# Reading Mutations at an Antibody–Cupin Interface

The target, a cupin domain-containing protein from Halomonas: MGAGFARWEGAEVAWTVLYDEVIFVIEGELEVTAAGETHRVTPGQMLWIPEGTELIYGGQALFGYALYPGNWKALHGME

The starting antibody Fv: VH: EVQLVESGGGLVKPGGSLKLSCAASGFTFSKYEMSWVRQTPEKRLELVAHILRRGLFTYYPDTVKGRFTISRDNAKNTLYLQMSSLKSEDTAMYYCTRDEFPGIPFAYWGQGTTLTVSS VL: DIVMTQSHKFMSTSVGDRVSITCKASQDIQDYFAWYQQRPGQSPKLLIYSADTRFTGVPDRFTGSGSGTDFTFTISSVQAEDLAVYYCQQYFRLPTTFGGGTKLEIK

Structure prediction before any mutation:
Amino acid sequence: MGAGFARWEGAEVAWTVLYDEVIFVIEGELEVTAAGETHRVTPGQMLWIPEGTELIYGGQALFGYALYPGNWKALHGME
Amino acid sequence: EVQLVESGGGLVKPGGSLKLSCAASGFTFSKYEMSWVRQTPEKRLELVAHILRRGLFTYYPDTVKGRFTISRDNAKNTLYLQMSSLKSEDTAMYYCTRDEFPGIPFAYWGQGTTLTVSS
Amino acid sequence: DIVMTQSHKFMSTSVGDRVSITCKASQDIQDYFAWYQQRPGQSPKLLIYSADTRFTGVPDRFTGSGSGTDFTFTISSVQAEDLAVYYCQQYFRLPTTFGGGTKLEIK
């Protein structure tokens, strides 16, 4: 299990998620677009993202996250 | 040893259609995001389309949205670009590109295939 | 769309010289920025990503710097094979966009 806090500062990044992840927003609004729908995650809301989801991150937010497996970079050769 | 080989370019009249292919080898195709990038006769580089690993997410700039479709066949290690309603401004060299992991855009490029749209 | 501006379309230099190419973004793109080289008759090749990180196999003479809106690409000692067009690119927002290119001529 990996966990941490991050800031998203307006970048738009398309990504195939390589782990199971939950995101919880502390400040601002994180945008997650998947399957043509944009999910706006605001403070006090959580978003579950299963492994293999194809999405675009956007918005500006301080958020916390938890993900599994914690060694996902090593498992995908990213070290 | 990463190889990307584009094909299917040619001369097409305005309003016509054409499908480009990109044969990939030397890597596990299904593990990489792919794009089509074009270079105009004026040597400008432009993103045409982007596709994620499973092909469930695609992106198009407004200049081609609704006219072009990117797709991939992971069993055949092939990337496609279906183009329709072609315009003279679509004349370009079309490159197949592979991102590098993680978040490194257009890390590998093919040699390109030329599309000319002319009366 | 974010406009990437390379103010010099052409630059002339000699083997052994230090040369710098600049690129300006129309808004703050942090370090979501890359440099590409296109030699005559070849496809573009990634040199630098994240503004300052050399891609695999790129010689040490190629460096990148900057963040935000102003970016610089430097060749510390130009070699004959560095004759090329150099493009900047932002990948902060979709669609990703390129600069117009700077052609480096070797005397």

The site spans the target's E9–E12 loop, strand residues around A14–T16 and G52–I56, and nearby L18 and W72–M78. Heavy-chain CDR-H2 lies against the strands, while the light chain meets the loop. Numbering runs sequentially along each chain.

All structures and binding changes here are computed, not measured. Each candidate is compared with the template, the best design so far.

## 1. Heavy-chain L52N

Problem: Does L52N help or hurt?

Solution: It hurts predicted binding badly. In CDR-H2, L52 rests against target A14, W15 and E54; with asparagine, no reliable pose emerges. A polar amide probably suits this largely nonpolar spot poorly.

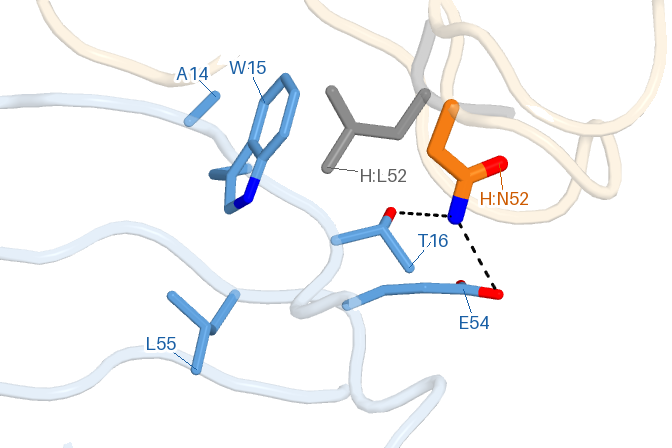
Heavy-chain L52N near target A14, W15 and E54, with the old side chain gray, the new one orange and target residues blue. Throughout, dashed lines are the polar contacts of just the one model drawn; the discussion ignores those that don't recur across predictions.

## 2. Heavy-chain L52T/F57Y

Problem: If L52T/F57Y were the only difference from the template, would binding remain the same?

Solution: No, it is predicted to fall sharply, and the pose is uncertain. Threonine shortens position 52, while tyrosine adds a hydroxyl to the ring lying against target A14, E54 and I56. Either could be responsible.

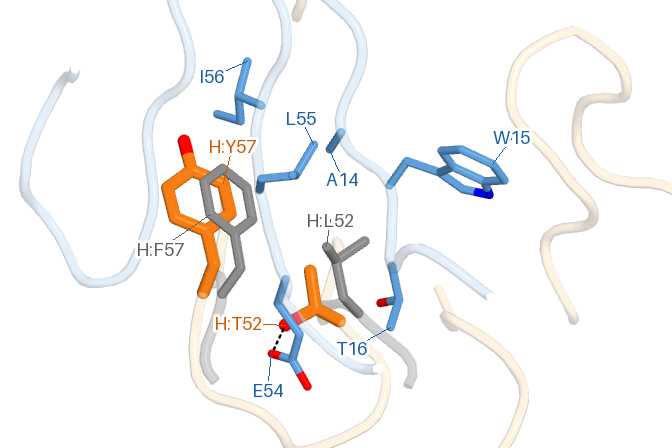
Heavy-chain L52T/F57Y near target A14, W15, E54 and I56.

## 3. Heavy-chain L52I with light-chain Y91E

Problem: Is this pair likely to hurt the interaction?

Solution: Yes, the model ranks it far lower and cannot place it reliably. Isoleucine branches closer to the backbone than leucine, which may spoil the fit. Light-chain Y91 only grazes target E12, but a glutamate there could repel it. The effects cannot be separated.

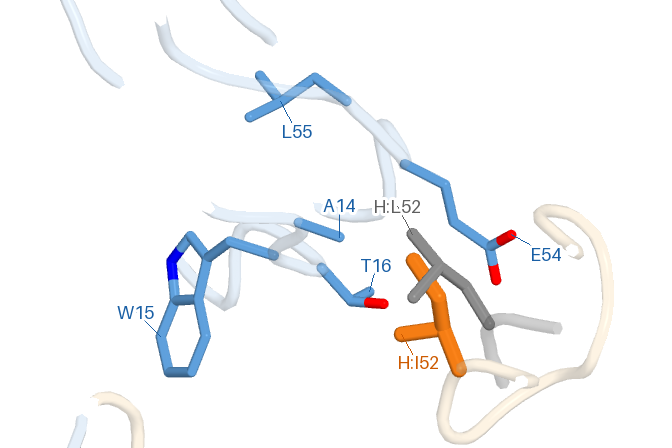
Heavy-chain L52I near target A14, W15 and E54.

## 4. Heavy-chain F57D

Problem: Does F57D make this a better binder?

Solution: No, a much worse one in the prediction, with no dependable pose. F57 covers target A14, E54 and I56. Aspartate likely gives up that nonpolar cover while bringing a negative charge near target E54.

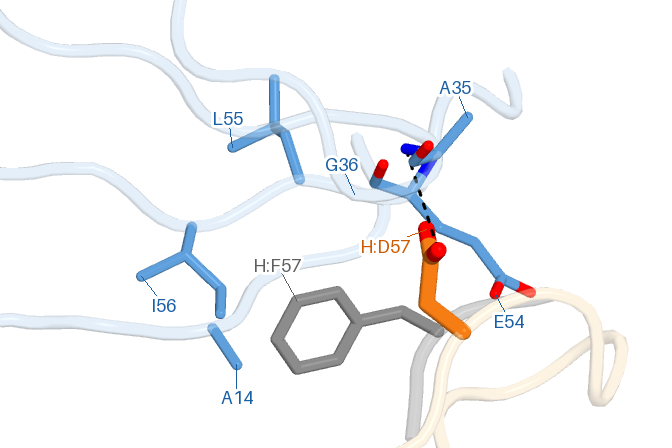
Heavy-chain F57D near target A14, E54 and I56.

## 5. Heavy-chain H50W

Problem: What is the verdict on H50W?

Solution: Unfavorable: weaker predicted binding. H50 only brushes target A14. Tryptophan presses against it, but heavy-chain L52 loses target W15 and heavy-chain F57 loses target A14. The large ring seems to displace its neighbors.

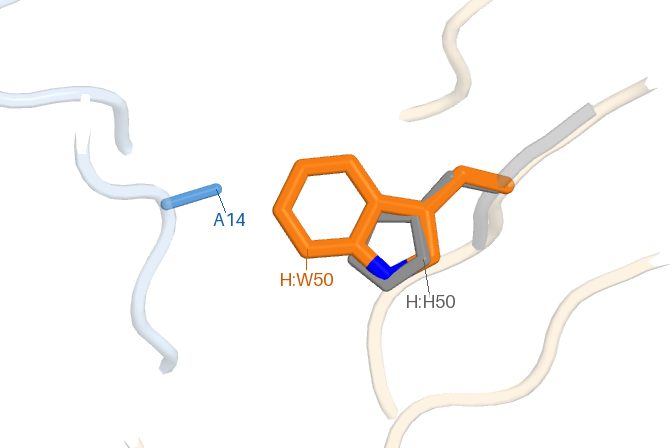
Heavy-chain H50W beside target A14.

## 6. Heavy-chain G55N

Problem: Does G55N help or hurt?

Solution: It hurts predicted binding and leaves the pose in doubt. G55 has little contact with target E54, but its CDR-H2 neighbors hydrogen-bond to that residue through their backbones. Glycine may allow the turn they need.

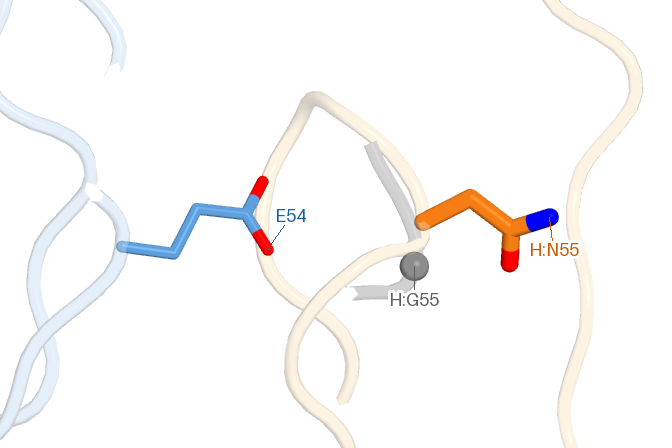
Heavy-chain G55N beside target E54.

## 7. Heavy-chain L52F/F101M

Problem: With only L52F/F101M changed, would binding remain the same?

Solution: No, a steep drop is predicted, without a trustworthy pose. Phenylalanine may crowd the space by target A14 and W15, while methionine removes the CDR-H3 ring that meets target W15 and M78. Neither is tested alone.

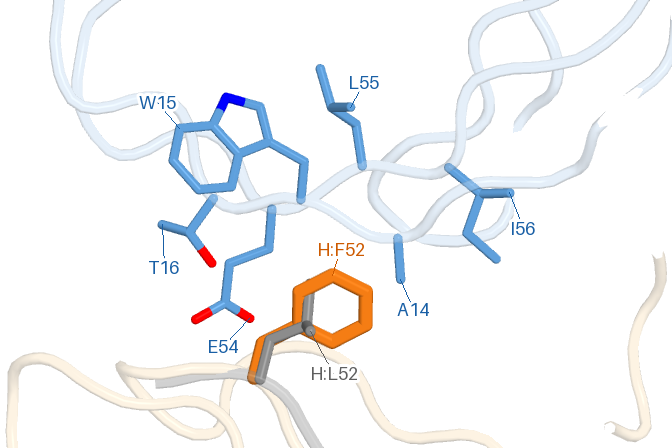
Heavy-chain L52F near target A14, W15 and E54.

## 8. Light-chain F92L

Problem: Is F92L likely to hurt the interaction?

Solution: No, predicted binding stays about the same, and the template keeps F92. Leucine in CDR-L3 loses target G10 but retains A11 and the backbone-to-backbone hydrogen bond with E12. The ring appears dispensable.

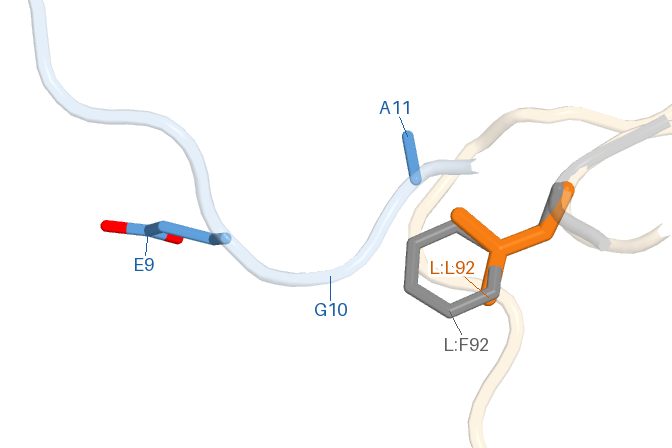
Light-chain F92L near target E9, G10 and A11.

## 9. Heavy-chain H50P

Problem: Does H50P make this a better binder?

Solution: No, the prediction is little different, so H50 stays. Proline gives up the faint contact with target A14. Together with H50W, this suggests position 50 contributes little directly but has limited room.

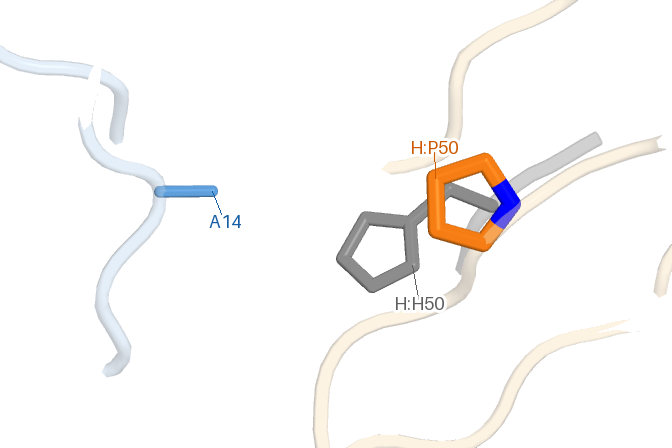
Heavy-chain H50P beside target A14.

## 10. Heavy-chain F57L

Problem: What is the verdict on F57L?

Solution: Favorable: stronger predicted binding, and this candidate becomes the template. Leucine keeps the backbone hydrogen bond to target E54 and the contacts with E54 and I56, trading target A14 for L55. It may follow this strand more closely than a flat ring can.

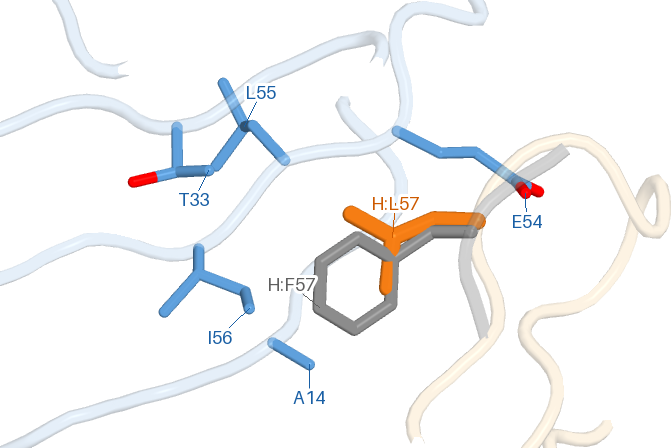
Heavy-chain F57L near target A14, E54, L55 and I56.

## 11. Heavy-chain E33D/R53Y

Problem: Does E33D/R53Y help or hurt?

Solution: It hurts, according to the model. In this template, CDR-H1's E33 only skims target A14, W15 and T16, and aspartate falls short of W15. Tyrosine keeps R53's contacts with target T16 and L18 but loses the backbone hydrogen bond to E54, a plausible cost, though neither mutation is isolated. Heavy-chain P102 also shifts from target M78 to W15.

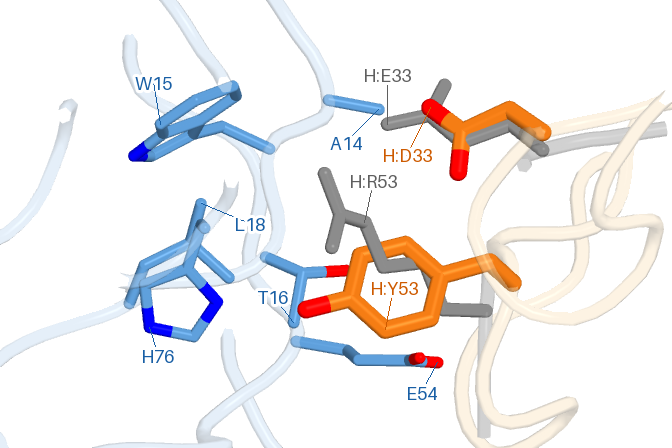
Heavy-chain E33D/R53Y near target A14, W15, T16, L18 and E54.

## 12. Heavy-chain G55L/L57F

Problem: If G55L/L57F were the only difference, would binding remain the same?

Solution: No, it is expected to weaken greatly, and no credible pose is found. L57F undoes the earlier gain along target E54–I56. Since phenylalanine supports a pose in the starting design, suspicion also falls on replacing the turn's glycine.

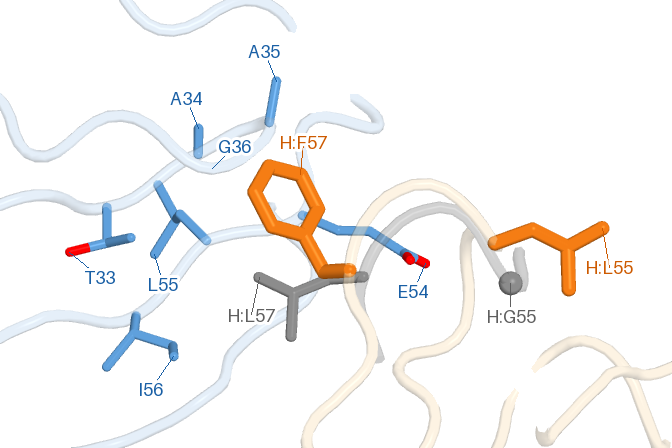
Heavy-chain G55L/L57F, laid onto the template's pose, near target T33, E54, L55 and I56.

## 13. Heavy-chain R54Y with light-chain R93K

Problem: Is this pair likely to hurt the interaction?

Solution: No, it is predicted to help, and both mutations enter the template. Tyrosine keeps arginine's contacts with target G52 and E54, including the backbone hydrogen bond to E54, and adds T16. Lysine, like arginine, hydrogen-bonds to target G10's backbone and lies against E12. Heavy-chain P102 loses target M78. The ring's wider coverage could explain the gain, but the credit cannot be divided.

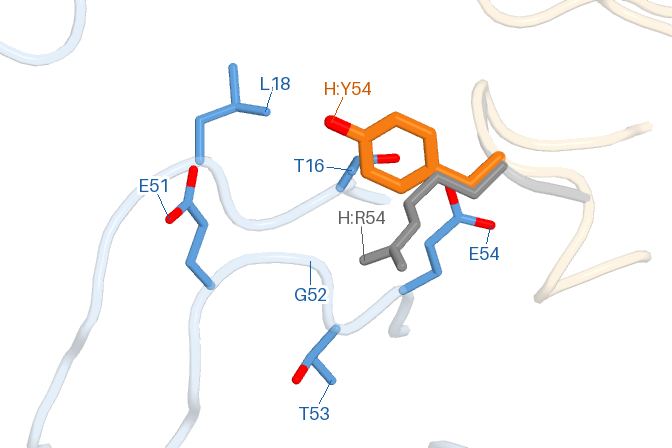
Heavy-chain R54Y near target T16, L18, G52 and E54.

## 14. Heavy-chain L57I with light-chain L94K

Problem: Does this pair make a better binder?

Solution: No, a far worse one in the model. Isoleucine retains leucine's contacts with target E54, L55 and I56. Lysine keeps target I56 and the backbone hydrogen bond to E12, but no longer nestles against E12. Such modest changes do not explain the size of the drop; a charge beside nonpolar I56 is one possibility.

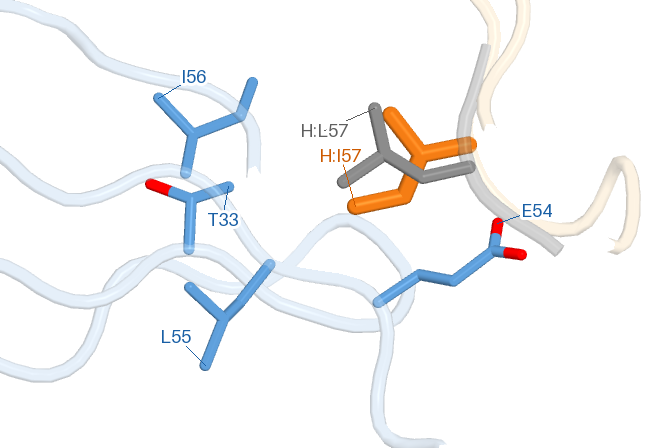
Heavy-chain L57I near target T33, E54, L55 and I56.

## 15. Heavy-chain R53Y/G55P

Problem: What is the verdict on R53Y/G55P?

Solution: Unfavorable: much weaker predicted binding, with an unresolved pose. Tyrosine again replaces the arginine by target T16 and L18. Proline restricts the backbone and has no amide hydrogen to donate, so it may disrupt the turn around target E54. The two effects are confounded.

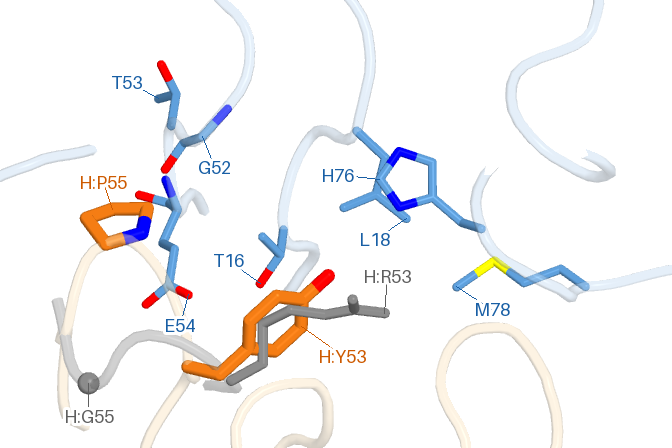
Heavy-chain R53Y/G55P, laid onto the template's pose, near target T16, L18 and E54.

## 16. Heavy-chain E33Q

Problem: Does E33Q help or hurt?

Solution: Neither: predicted binding hardly moves, and the template is unchanged. Where glutamate makes only glancing contacts, glutamine hydrogen-bonds to target A14's backbone, and heavy-chain P102 gains target W15. New contacts do not guarantee a gain.

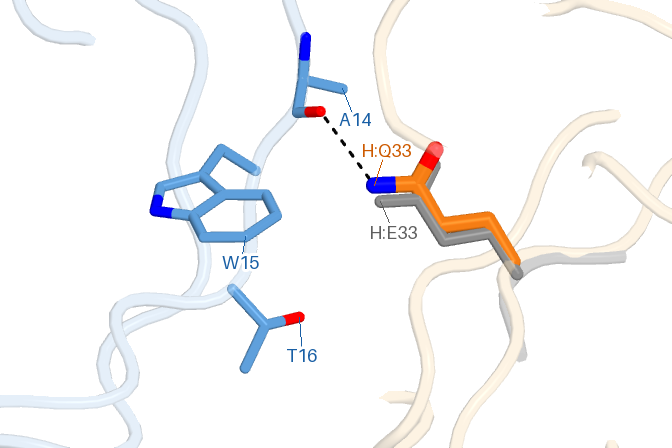
Heavy-chain E33Q near target A14, W15 and T16.

## 17. Heavy-chain E33Q/R53L

Problem: With only E33Q/R53L changed, would binding remain the same?

Solution: No, it is predicted to increase, and both mutations join the template. Q33 again bonds to target A14's backbone. L53 gives up target L18 but keeps T16 and the backbone hydrogen bond to E54. Heavy-chain K31 now bonds to target H76's backbone and touches M78. Since E33Q alone is neutral, R53L appears decisive, at least alongside Q33, perhaps because its smaller side chain lets CDR-H1 approach.

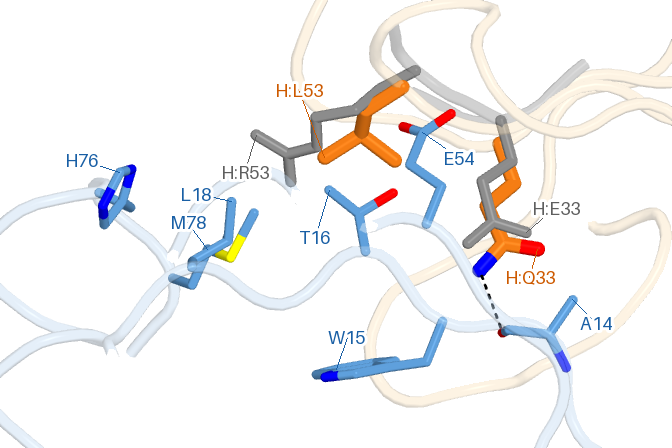
Heavy-chain E33Q/R53L near target A14, T16, E54, H76 and M78.

## 18. Heavy-chain L52M with light-chain Q30H

Problem: Is this pair likely to hurt the interaction?

Solution: Yes, predicted binding weakens, so the template stands. Methionine keeps target A14, W15 and E54 and adds T16. In CDR-L1, histidine touches target E9 but loses glutamine's hydrogen bond to its backbone. Light-chain F92 also meets E9, and light-chain D31 comes close to it, acid against acid. The lost bond and repulsion may outweigh the added contacts, though L52M could also contribute.

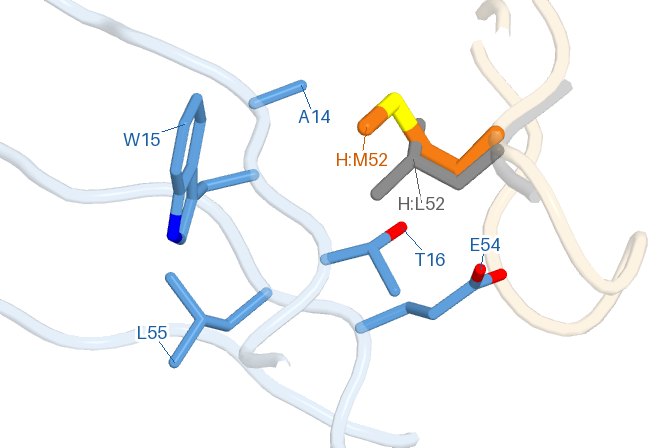
Heavy-chain L52M near target A14, W15, T16 and E54.

## What this target wants

The best design is candidate 17, carrying heavy-chain E33Q/R53L/R54Y/F57L and light-chain R93K. Its predicted binding is far better than the starting design's, and its modelled interface is confident.

Its sequence: VH: EVQLVESGGGLVKPGGSLKLSCAASGFTFSKYQMSWVRQTPEKRLELVAHILLYGLLTYYPDTVKGRFTISRDNAKNTLYLQMSSLKSEDTAMYYCTRDEFPGIPFAYWGQGTTLTVSS VL: DIVMTQSHKFMSTSVGDRVSITCKASQDIQDYFAWYQQRPGQSPKLLIYSADTRFTGVPDRFTGSGSGTDFTFTISSVQAEDLAVYYCQQYFKLPTTFGGGTKLEIK

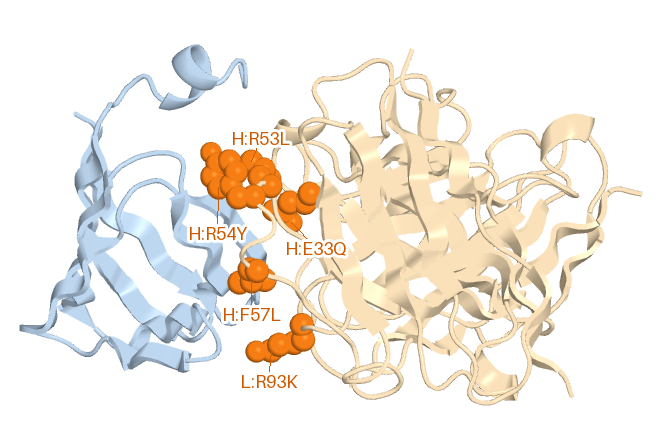
The whole final complex, with the target pale blue, the binder pale orange and side chains that differ from the start as orange spheres.

The predictions favor a CDR-H2 whose backbone, from heavy-chain 53 through 57, hydrogen-bonds to target E54. Around that anchor they favor leucine at heavy-chain 52 against target A14 and W15, leucine at 53 against T16, glycine at 55, and leucine at 57 along the E54–I56 strand. Tyrosine at heavy-chain 54 covers target T16, L18 and G52, although its benefit is seen only with light-chain R93K.

Heavy-chain K31 and Q33 supply polar groups for the target backbone, and F101 offers a ring to target W15, W72 and M78. On the light chain, the favored design has Q30 and K93 bonding to the backbone of the target's acidic loop, phenylalanine at 92 (leucine does about as well), and nonpolar L94 beside target I56.

The predictions argue against bulk at heavy-chain 50, asparagine at 52 or 55, and aspartate at 57. Every candidate replacing heavy-chain L52 or G55 fares worse, though most carry a second mutation. Paired results also suggest caution with tyrosine at heavy-chain 53, lysine at light-chain 94, and acids near target E9 or E12.